Engineer: The site on this SRPBCC family protein from a Chloroflexota bacterium is mostly helical, with greasy side chains close to charged ones. How does a binder cover the former without stranding the latter away from water?

The target sequence is MAKIVARQIVPGSQELVWHVLSDFERTSEWVPSAVSIEHTGGPPKSMGREHTVRYDNGLEAHQRIVAWDDSRRLAWRTEQEMLGGRDVSKFNNVRTTVDLRPSGSNTEVTVTRTWSGGGPLGLIRSFGQKAAVKQEFEELLANLNSIMNDSTGSSS

The starting 82-residue minibinder is SRERERRIAARVRERALAFGDRVGDPELYRILERTLASEYFREFVREMIGTGLSDAELVRLMVAAVVAPGVAQLRRLRARRQ

This is the structural model for those sequences.
Amino acid sequence: MAKIVARQIVPGSQELVWHVLSDFERTSEWVPSAVSIEHTGGPPKSMGREHTVRYDNGLEAHQRIVAWDDSRRLAWRTEQEMLGGRDVSKFNNVRTTVDLRPSGSNTEVTVTRTWSGGGPLGLIRSFGQKAAVKQEFEELLANLNSIMNDSTGSSS
Amino acid sequence: SRERERRIAARVRERALAFGDRVGDPELYRILERTLASEYFREFVREMIGTGLSDAELVRLMVAAVVAPGVAQLRRLRARRQ
């Protein structure tokens, strides 16, 4: 089981951060390279929601929300990745979790991704993915920090 | 062994950073250096040694495993910013 974790303190309360995370129309503002999200099944704002995120390179990630703990935790599985109608999934059991903890009046955001699989060359493939995921998470946290700075410091 | 791990890690670092120097892009060099200094790179060296490949084969594969994703990462970052 491979795992990558990143964390950053962002301005604003857990409730304010949660509002950004759970407003799926805002997904492209904080998820790196995401250009759109489409609800495809399940409830619109709870565990069991299914949606597809489309990225700027044409990749589509089919995802299902597996944890919805208001102002504390949002988690999803990426069940399939498609490119040009073809399944290009490289890893199994891909789960991403965003955890929120108070840090004074602000919020510590922790983003975690775990995955498995990959066959005999899985070590090399997984290592390459770890570097990419770490960069993705740093960008995600920087984007979220920028959103929260705008929301809490708009008079600047 | 620990000596073998250190030797392989050093050879991978040397070759990956030599690639960064040849490209001459400071942002790429920083990406490669961060990866090579990471705990997950140290873990990767230990895991690869356990595969039974020769030192030369390990170094070759691991250099590629550091460099190719580093280049892809730089390209993604630049596409989003510029």
């Amino acid at each position: 089981m491979a795992k990558i974790v990143a964390r950053q303190i962002v301005p604003g309360s857990q409730e304010l951060v949660w509002h950004v995370l759970s407003d799926f129309e805002r997904t492209s503002e904080w998820v790196p390279s995401a250009v759109s999200i489409e609800h495809t099944g399940g409830p619109p704002k709870s565990m069991g929601r299914e949606h597809t995120v489309r990225y700027d390179n044409g990749l589509e990630a089919h995802q299902r929300i597996v944890a919805w703990d208001d102002s504390r935790r949002l988690a999803w599985r990426t069940e399939q990745e498609m490119l040009g109608g073809r399944d290009v999934s490289k890893f199994n059991n891909v789960r991403t979790t965003v955890d929120l903890r108070p840090s004074g009046s602000n919020t510590e955001v922790t983003v975690t991704r775990t995955w498995s699989g990959g066959g005999p060359l899985g070590l090399i493939r997984s290592f390459g993915q770890k570097a990419a995921v770490k960069q993705e998470f740093e960008e995600l946290l920087a984007n979220l920090n920028s959103i929260m700075n705008d929301s809490t410091g708009s008079s600047s | 062994s620990r000596e073998r791990e250190r030797r392989i890690a050093a050879r991978v670092r040397e070759r990956a950073l030599a690639f960064g120097d040849r490209v001459g892009d400071p942002e790429l060099y920083r990406i490669l250096e961060r990866t090579l200094a990471s705990e997950y790179f140290r873990e990767f060296v230990r895991e690869m040694i356990g595969t039974g490949l020769s030192d030369a084969e390990l170094v070759r594969l691991m250099v590629a495993a550091v460099v190719a994703p580093g280049v892809a990462q730089l390209r993604r970052l630049r596409a989003r910013r510029q």

Analyst: Every structure and outcome here is a computed prediction, untested by experiment. Initially, the binder's helices 2, 3 and 4 gather around the target's L123, I124 and F127, while its R34 and R80 form salt bridges with the target's E138 and E139. This design is our baseline until a variant outranks it.

Engineer: Is the variant with L to Y at position 61 and V to I at position 66 going to bind worse?

Analyst: No, about equally in the prediction. Both larger helix 4 residues keep their target partners, I124 for Y61 and F127 for I66. The binder's L53 gains contact with target P120, but its A65, P69 and Q73 lose some contact. These shifts may cancel, and the baseline stays.

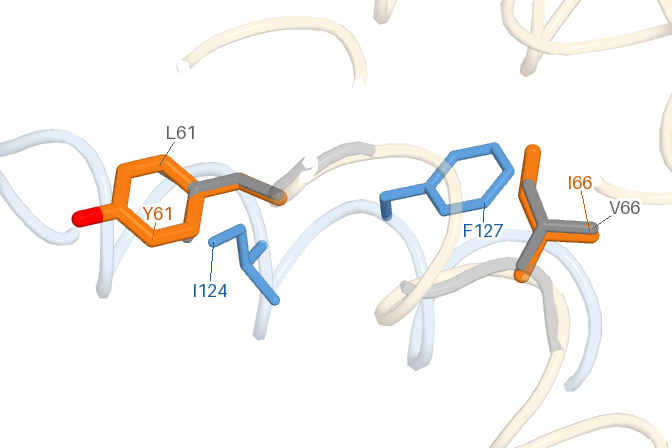
L to Y at position 61 and V to I at position 66 near I124 and F127, with old side chains gray, new ones orange and target residues blue. Throughout, dashed lines are the polar contacts of just the one model drawn; some don't hold up in repeat predictions, and the text doesn't count them.

Engineer: Does binding survive Y to M at position 40 and E to W at position 47 intact?

Analyst: No, it is predicted to weaken. On helix 3, Y40 lies against the target's F127, K130 and A131, and E47 against L123. Both replacements are hydrophobic, so greasiness alone seems insufficient, though the variant's pose is too uncertain to say why.

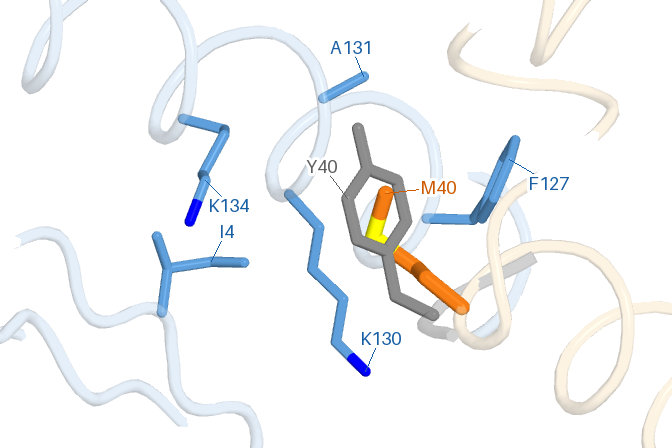
Y to M at position 40, with target F127, K130 and A131.

Engineer: Rank E to F at position 47 plus P to Q at position 69 against the baseline.

Analyst: They look equivalent in the prediction, so neither substitution is kept. Phenylalanine could suit E47's nonpolar target neighbor, L123, and glutamine restores a backbone NH to helix 4 where P69 meets target G128. Neither new residue can be placed reliably, however.

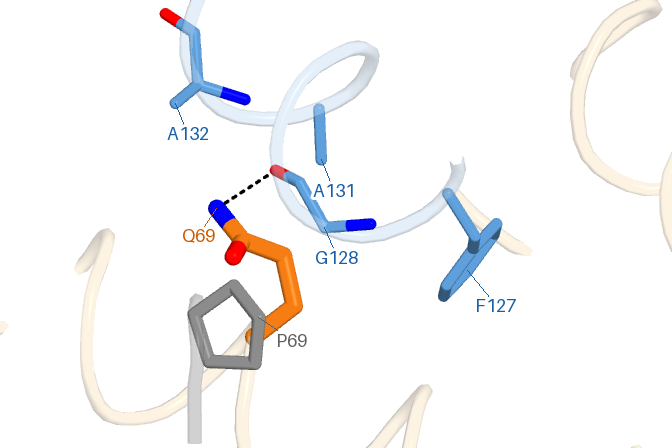
P to Q at position 69, near target F127 and G128.

Engineer: How do E to D at position 47 and A to E at position 65 alter the interaction?

Analyst: The modelled interaction is diminished. Aspartate shortens the reach toward target L123, while glutamate puts charge where A65 touches target F127. Either could be costly, but the new contacts are unresolved.

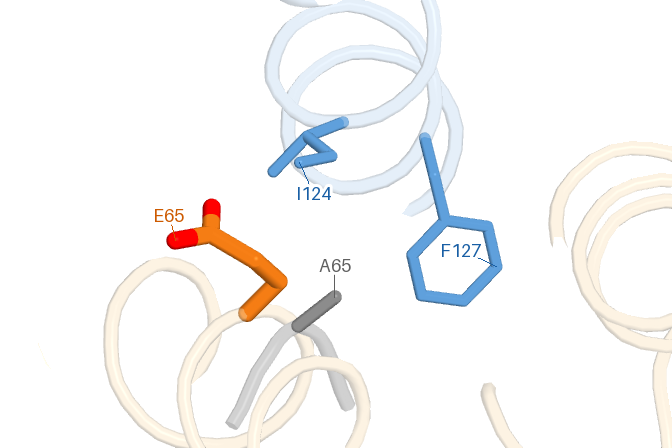
A to E at position 65, beside target I124 and F127.

Engineer: Are V to W at position 66 and R to Y at position 80 likely to be harmful?

Analyst: Yes, the prediction is for weaker binding. Tryptophan is far bulkier than the valine against target F127. R80 touches the target's P32, hydrogen-bonds to S33 and pairs with E139, a salt bridge tyrosine cannot make. Without a dependable pose, crowding and lost charge both remain possible causes.

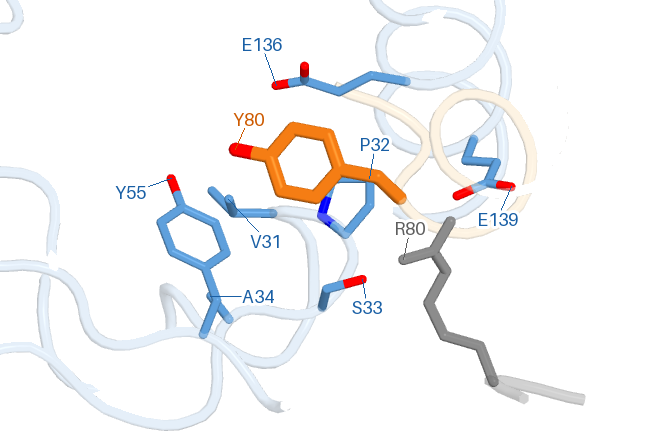
R to Y at position 80, overlaid on the earlier pose near target P32, S33 and E139.

Engineer: Should I worry about F to M at position 41 and F to Y at position 44?

Analyst: Yes, binding is predicted to worsen. Both helix 3 phenylalanines touch target F127, and F44 also meets I124. Losing a ring or burying a hydroxyl might spoil that fit, although the variant's arrangement is unclear.

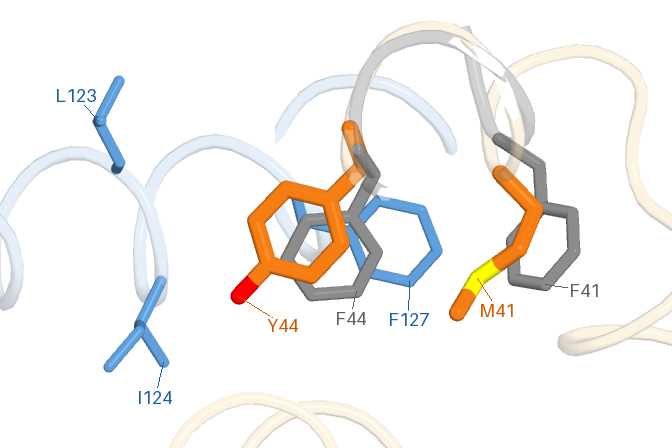
F to M at position 41 and F to Y at position 44, near target I124 and F127.

Engineer: Will E to F at position 47 with L to A at position 61 bind worse?

Analyst: Yes, worse in the model, with no trustworthy pose. Alanine removes most of the side chain that meets target I124. That is a plausible cause, since F47, at the position facing L123, also appears in a neutral variant, but the pairings differ and neither isolates it.

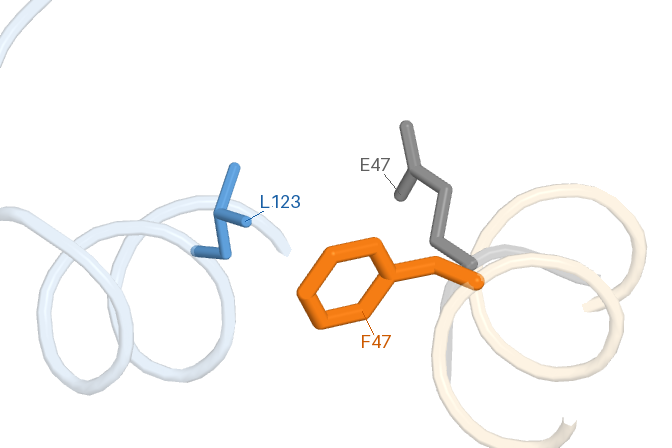
E to F at position 47, beside target L123.

Engineer: Does binding hold up with L to K at position 61 and A to K at position 65?

Analyst: No, computed binding weakens. Nonpolar residues touching the target's I124 and F127 become lysines. Their placement is uncertain, but burying charge on this patch would probably be expensive.

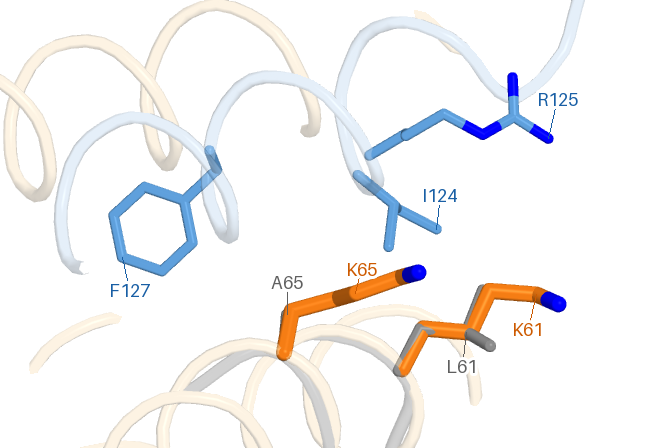
L to K at position 61 and A to K at position 65, overlaid on the earlier pose near target I124, R125 and F127.

Engineer: Which binds more strongly, the baseline or A to Y at position 65 with L to Y at position 77?

Analyst: The baseline is expected to. A65 sits against target F127, whereas L77 only grazes Q135 and E139. Neither tyrosine is reliably located. Every variant replacing A65 with something larger fares worse, suggesting limited room, though each carries another substitution.

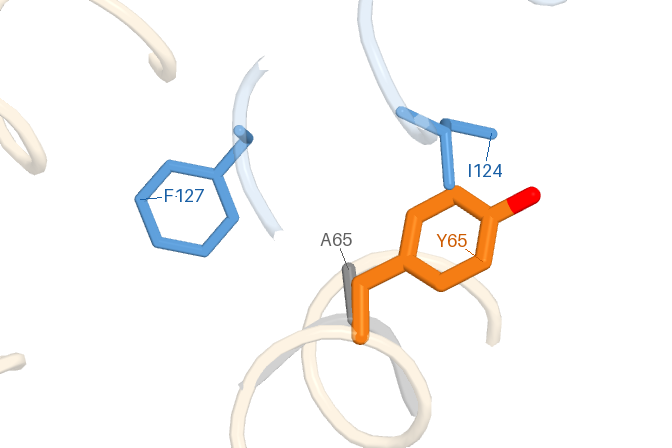
A to Y at position 65, overlaid on the earlier pose near target I124 and F127.

Engineer: What do V to S at position 66 and P to N at position 69 do to the interaction?

Analyst: The predicted interaction is enhanced, and this becomes the baseline. S66 only brushes the target's F127, which V66 rests against, while N69 meets F127 in place of proline's contact with G128. Binder A65 leaves F127, Q73 moves from target Q135 to A131, and R76 gains a hydrogen bond to Q135.

Helix 4 appears to reseat itself. A smaller residue at 66 and the removal of a helix-straining proline could both help, but their contributions cannot be separated.

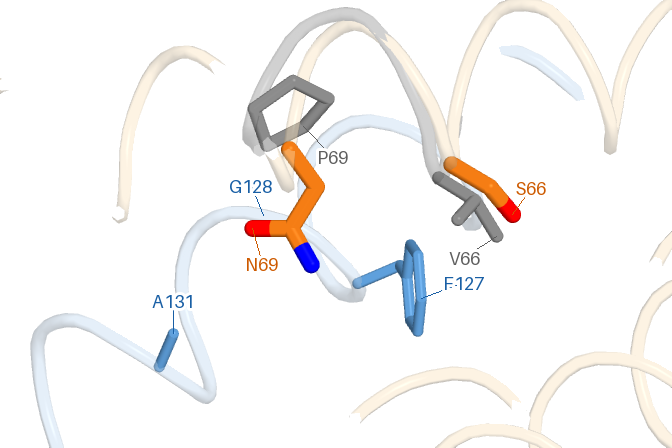
V to S at position 66 and P to N at position 69, with the old binder overlaid on the new pose near target F127 and G128.

Engineer: Is harm likely from F to I at position 44 and E to N at position 47?

Analyst: Yes, a large loss is predicted. In this baseline, F44 spans the target's L123, I124 and F127, and E47 touches L123 while pairing with K130. The new pose is doubtful, but isoleucine offers less surface and asparagine has no charge.

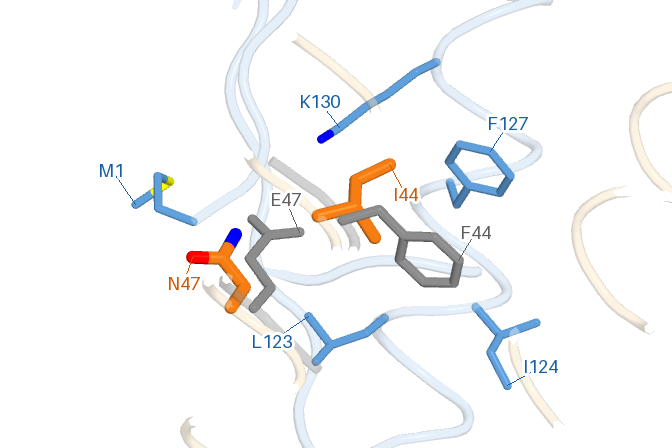
F to I at position 44 and E to N at position 47, overlaid on the earlier pose near target L123, F127 and K130.

Engineer: Might F to W at position 41 and F to M at position 44 wreck binding?

Analyst: Yes, predicted binding is far worse. The residues flanking target F127 stay hydrophobic, but one grows and the other loses its ring. Shape probably matters here, though the model cannot settle where they go.

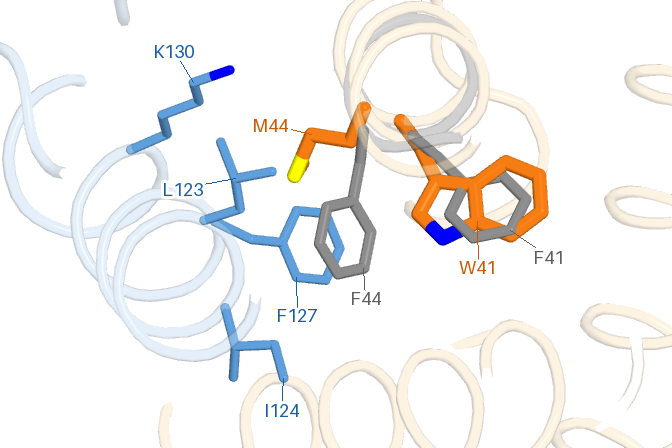
F to W at position 41 and F to M at position 44, overlaid on the earlier pose near target I124 and F127.

Engineer: Is F to H at position 41 with M to E at position 48 going to bind worse?

Analyst: Yes, much worse by prediction. Histidine brings a polar ring to the position facing target F127, and glutamate brings charge where M48 covers P120, L123 and I124. No firm pose emerges, but both seem mismatched to a nonpolar surface.

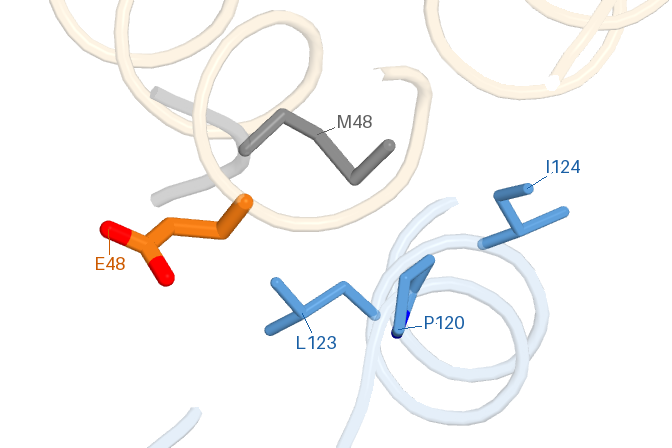
M to E at position 48, overlaid on the earlier pose near target P120, L123 and I124.

Engineer: Does binding survive E to Y at position 43 and E to R at position 47?

Analyst: No, it weakens sharply in the model. Both glutamates form salt bridges with target K130. The substitutions remove those charges and add a positive one that might repel the lysine, though the resulting contacts are uncertain.

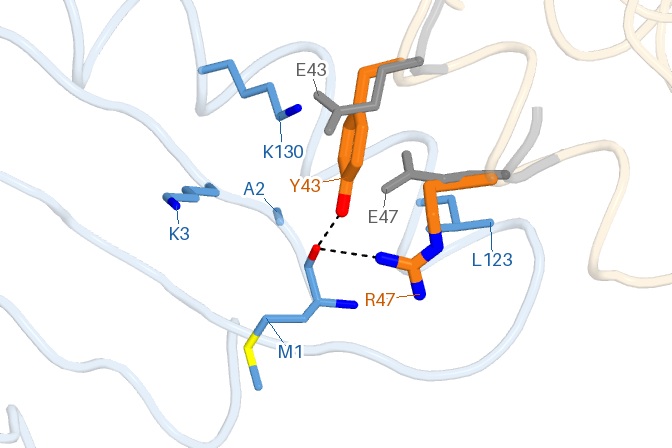
E to Y at position 43 and E to R at position 47, near target L123 and K130.

Engineer: Rank F to L at position 44 plus E to M at position 47 against the baseline.

Analyst: The baseline is predicted to bind far more strongly. Although the variant's geometry is unreliable, I infer that leucine covers the target's hydrophobic patch less well than the ring does. Methionine could still touch L123 but cannot form a salt bridge with K130.

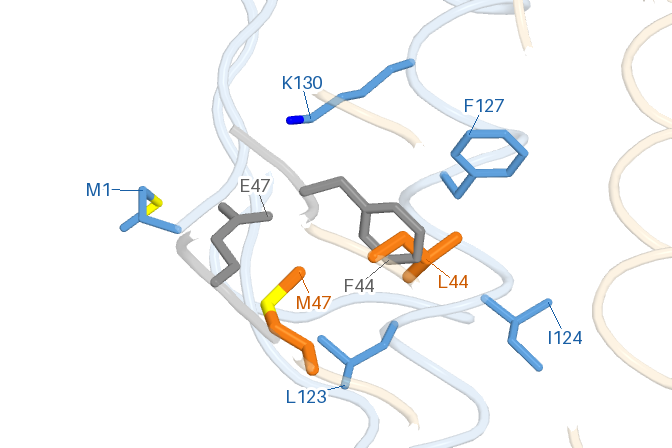
F to L at position 44 and E to M at position 47, near target L123, F127 and K130.

Engineer: How do Y to D at position 40 and V to A at position 67 alter the interaction?

Analyst: The modelled interaction is greatly enhanced, making this the baseline. Y40 touches the target's I4 and K130; D40 gives up I4, keeps K130 and adds a salt bridge with K134. Binder R76 also settles against target Q135.

An acid suits these lysines, offering a charge that neither tyrosine nor the earlier methionine has. Position 67, on helix 4, makes no consistent target contact before or after, but an indirect contribution remains possible.

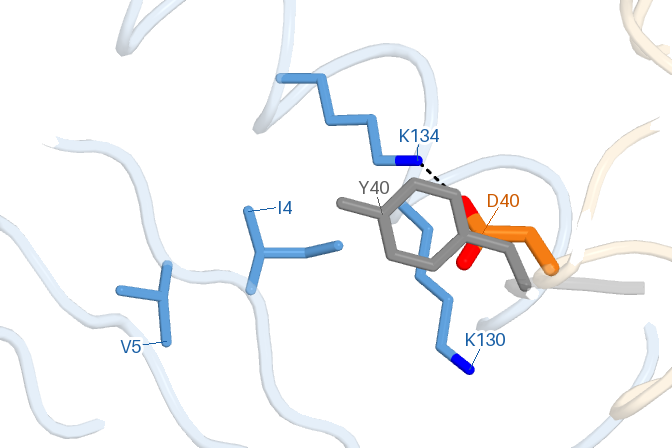
Y to D at position 40, with target I4, K130 and K134.

Engineer: Are S to V at position 66 and Q to Y at position 73 likely to be harmful?

Analyst: Yes, predicted binding falls steeply. Valine restores fuller contact with target F127, but binder N69 loses its own. Y73 lies against target Q135, where Q73 meets A131. The added bulk may disturb the seating of helix 4, with either substitution responsible.

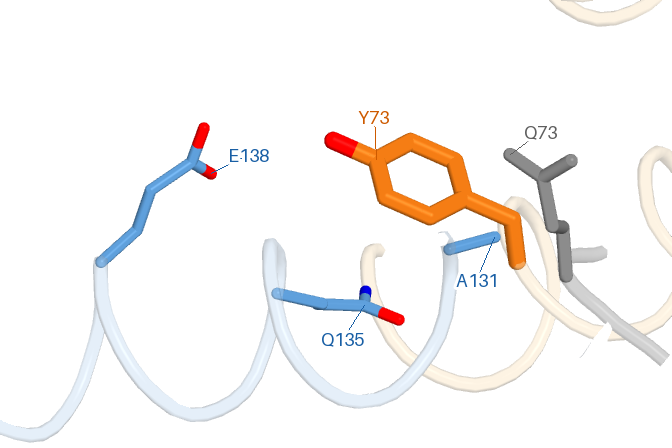
Q to Y at position 73, near target A131 and Q135.

Engineer: Which design comes out best, and what does this target want?

Analyst: The best carries Y to D at position 40, V to S at position 66, V to A at position 67 and P to N at position 69. It is predicted to bind far better than the start, with a confidently modelled interface.

Its sequence is SRERERRIAARVRERALAFGDRVGDPELYRILERTLASEDFREFVREMIGTGLSDAELVRLMVAASAANGVAQLRRLRARRQ

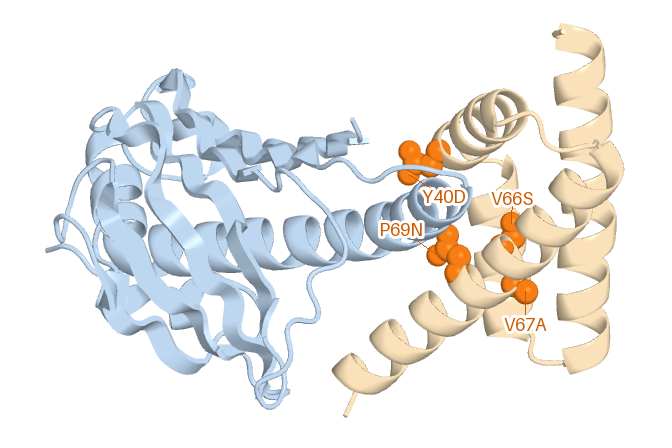
The final complex, with the target pale blue, the binder pale orange and side chains that differ from the start as orange spheres.

Analyst: The predictions favor a closely fitted hydrophobic center: binder F41 and F44 against target F127, F44 and M48 over L123 and I124, and a small A65 beside I124. Binder T35 also meets F127, while T51 and L53 cover P120.

Around that center they favor complementary charge, with binder D40 pairing with target K134, E43 with K130, and R80 with E139. E47 is worth keeping beside L123, although its salt bridge is absent from the final model. On helix 4, they favor small S66 together with N69 near F127, Q73 against A131, and R76 hydrogen-bonding to Q135.

Since the substitutions come in pairs, the cautions are inferences: avoid replacing the central phenylalanines, putting charge on the hydrophobic patch, removing the acids near the target's lysines, or adding large rings at binder positions 65, 66 and 73.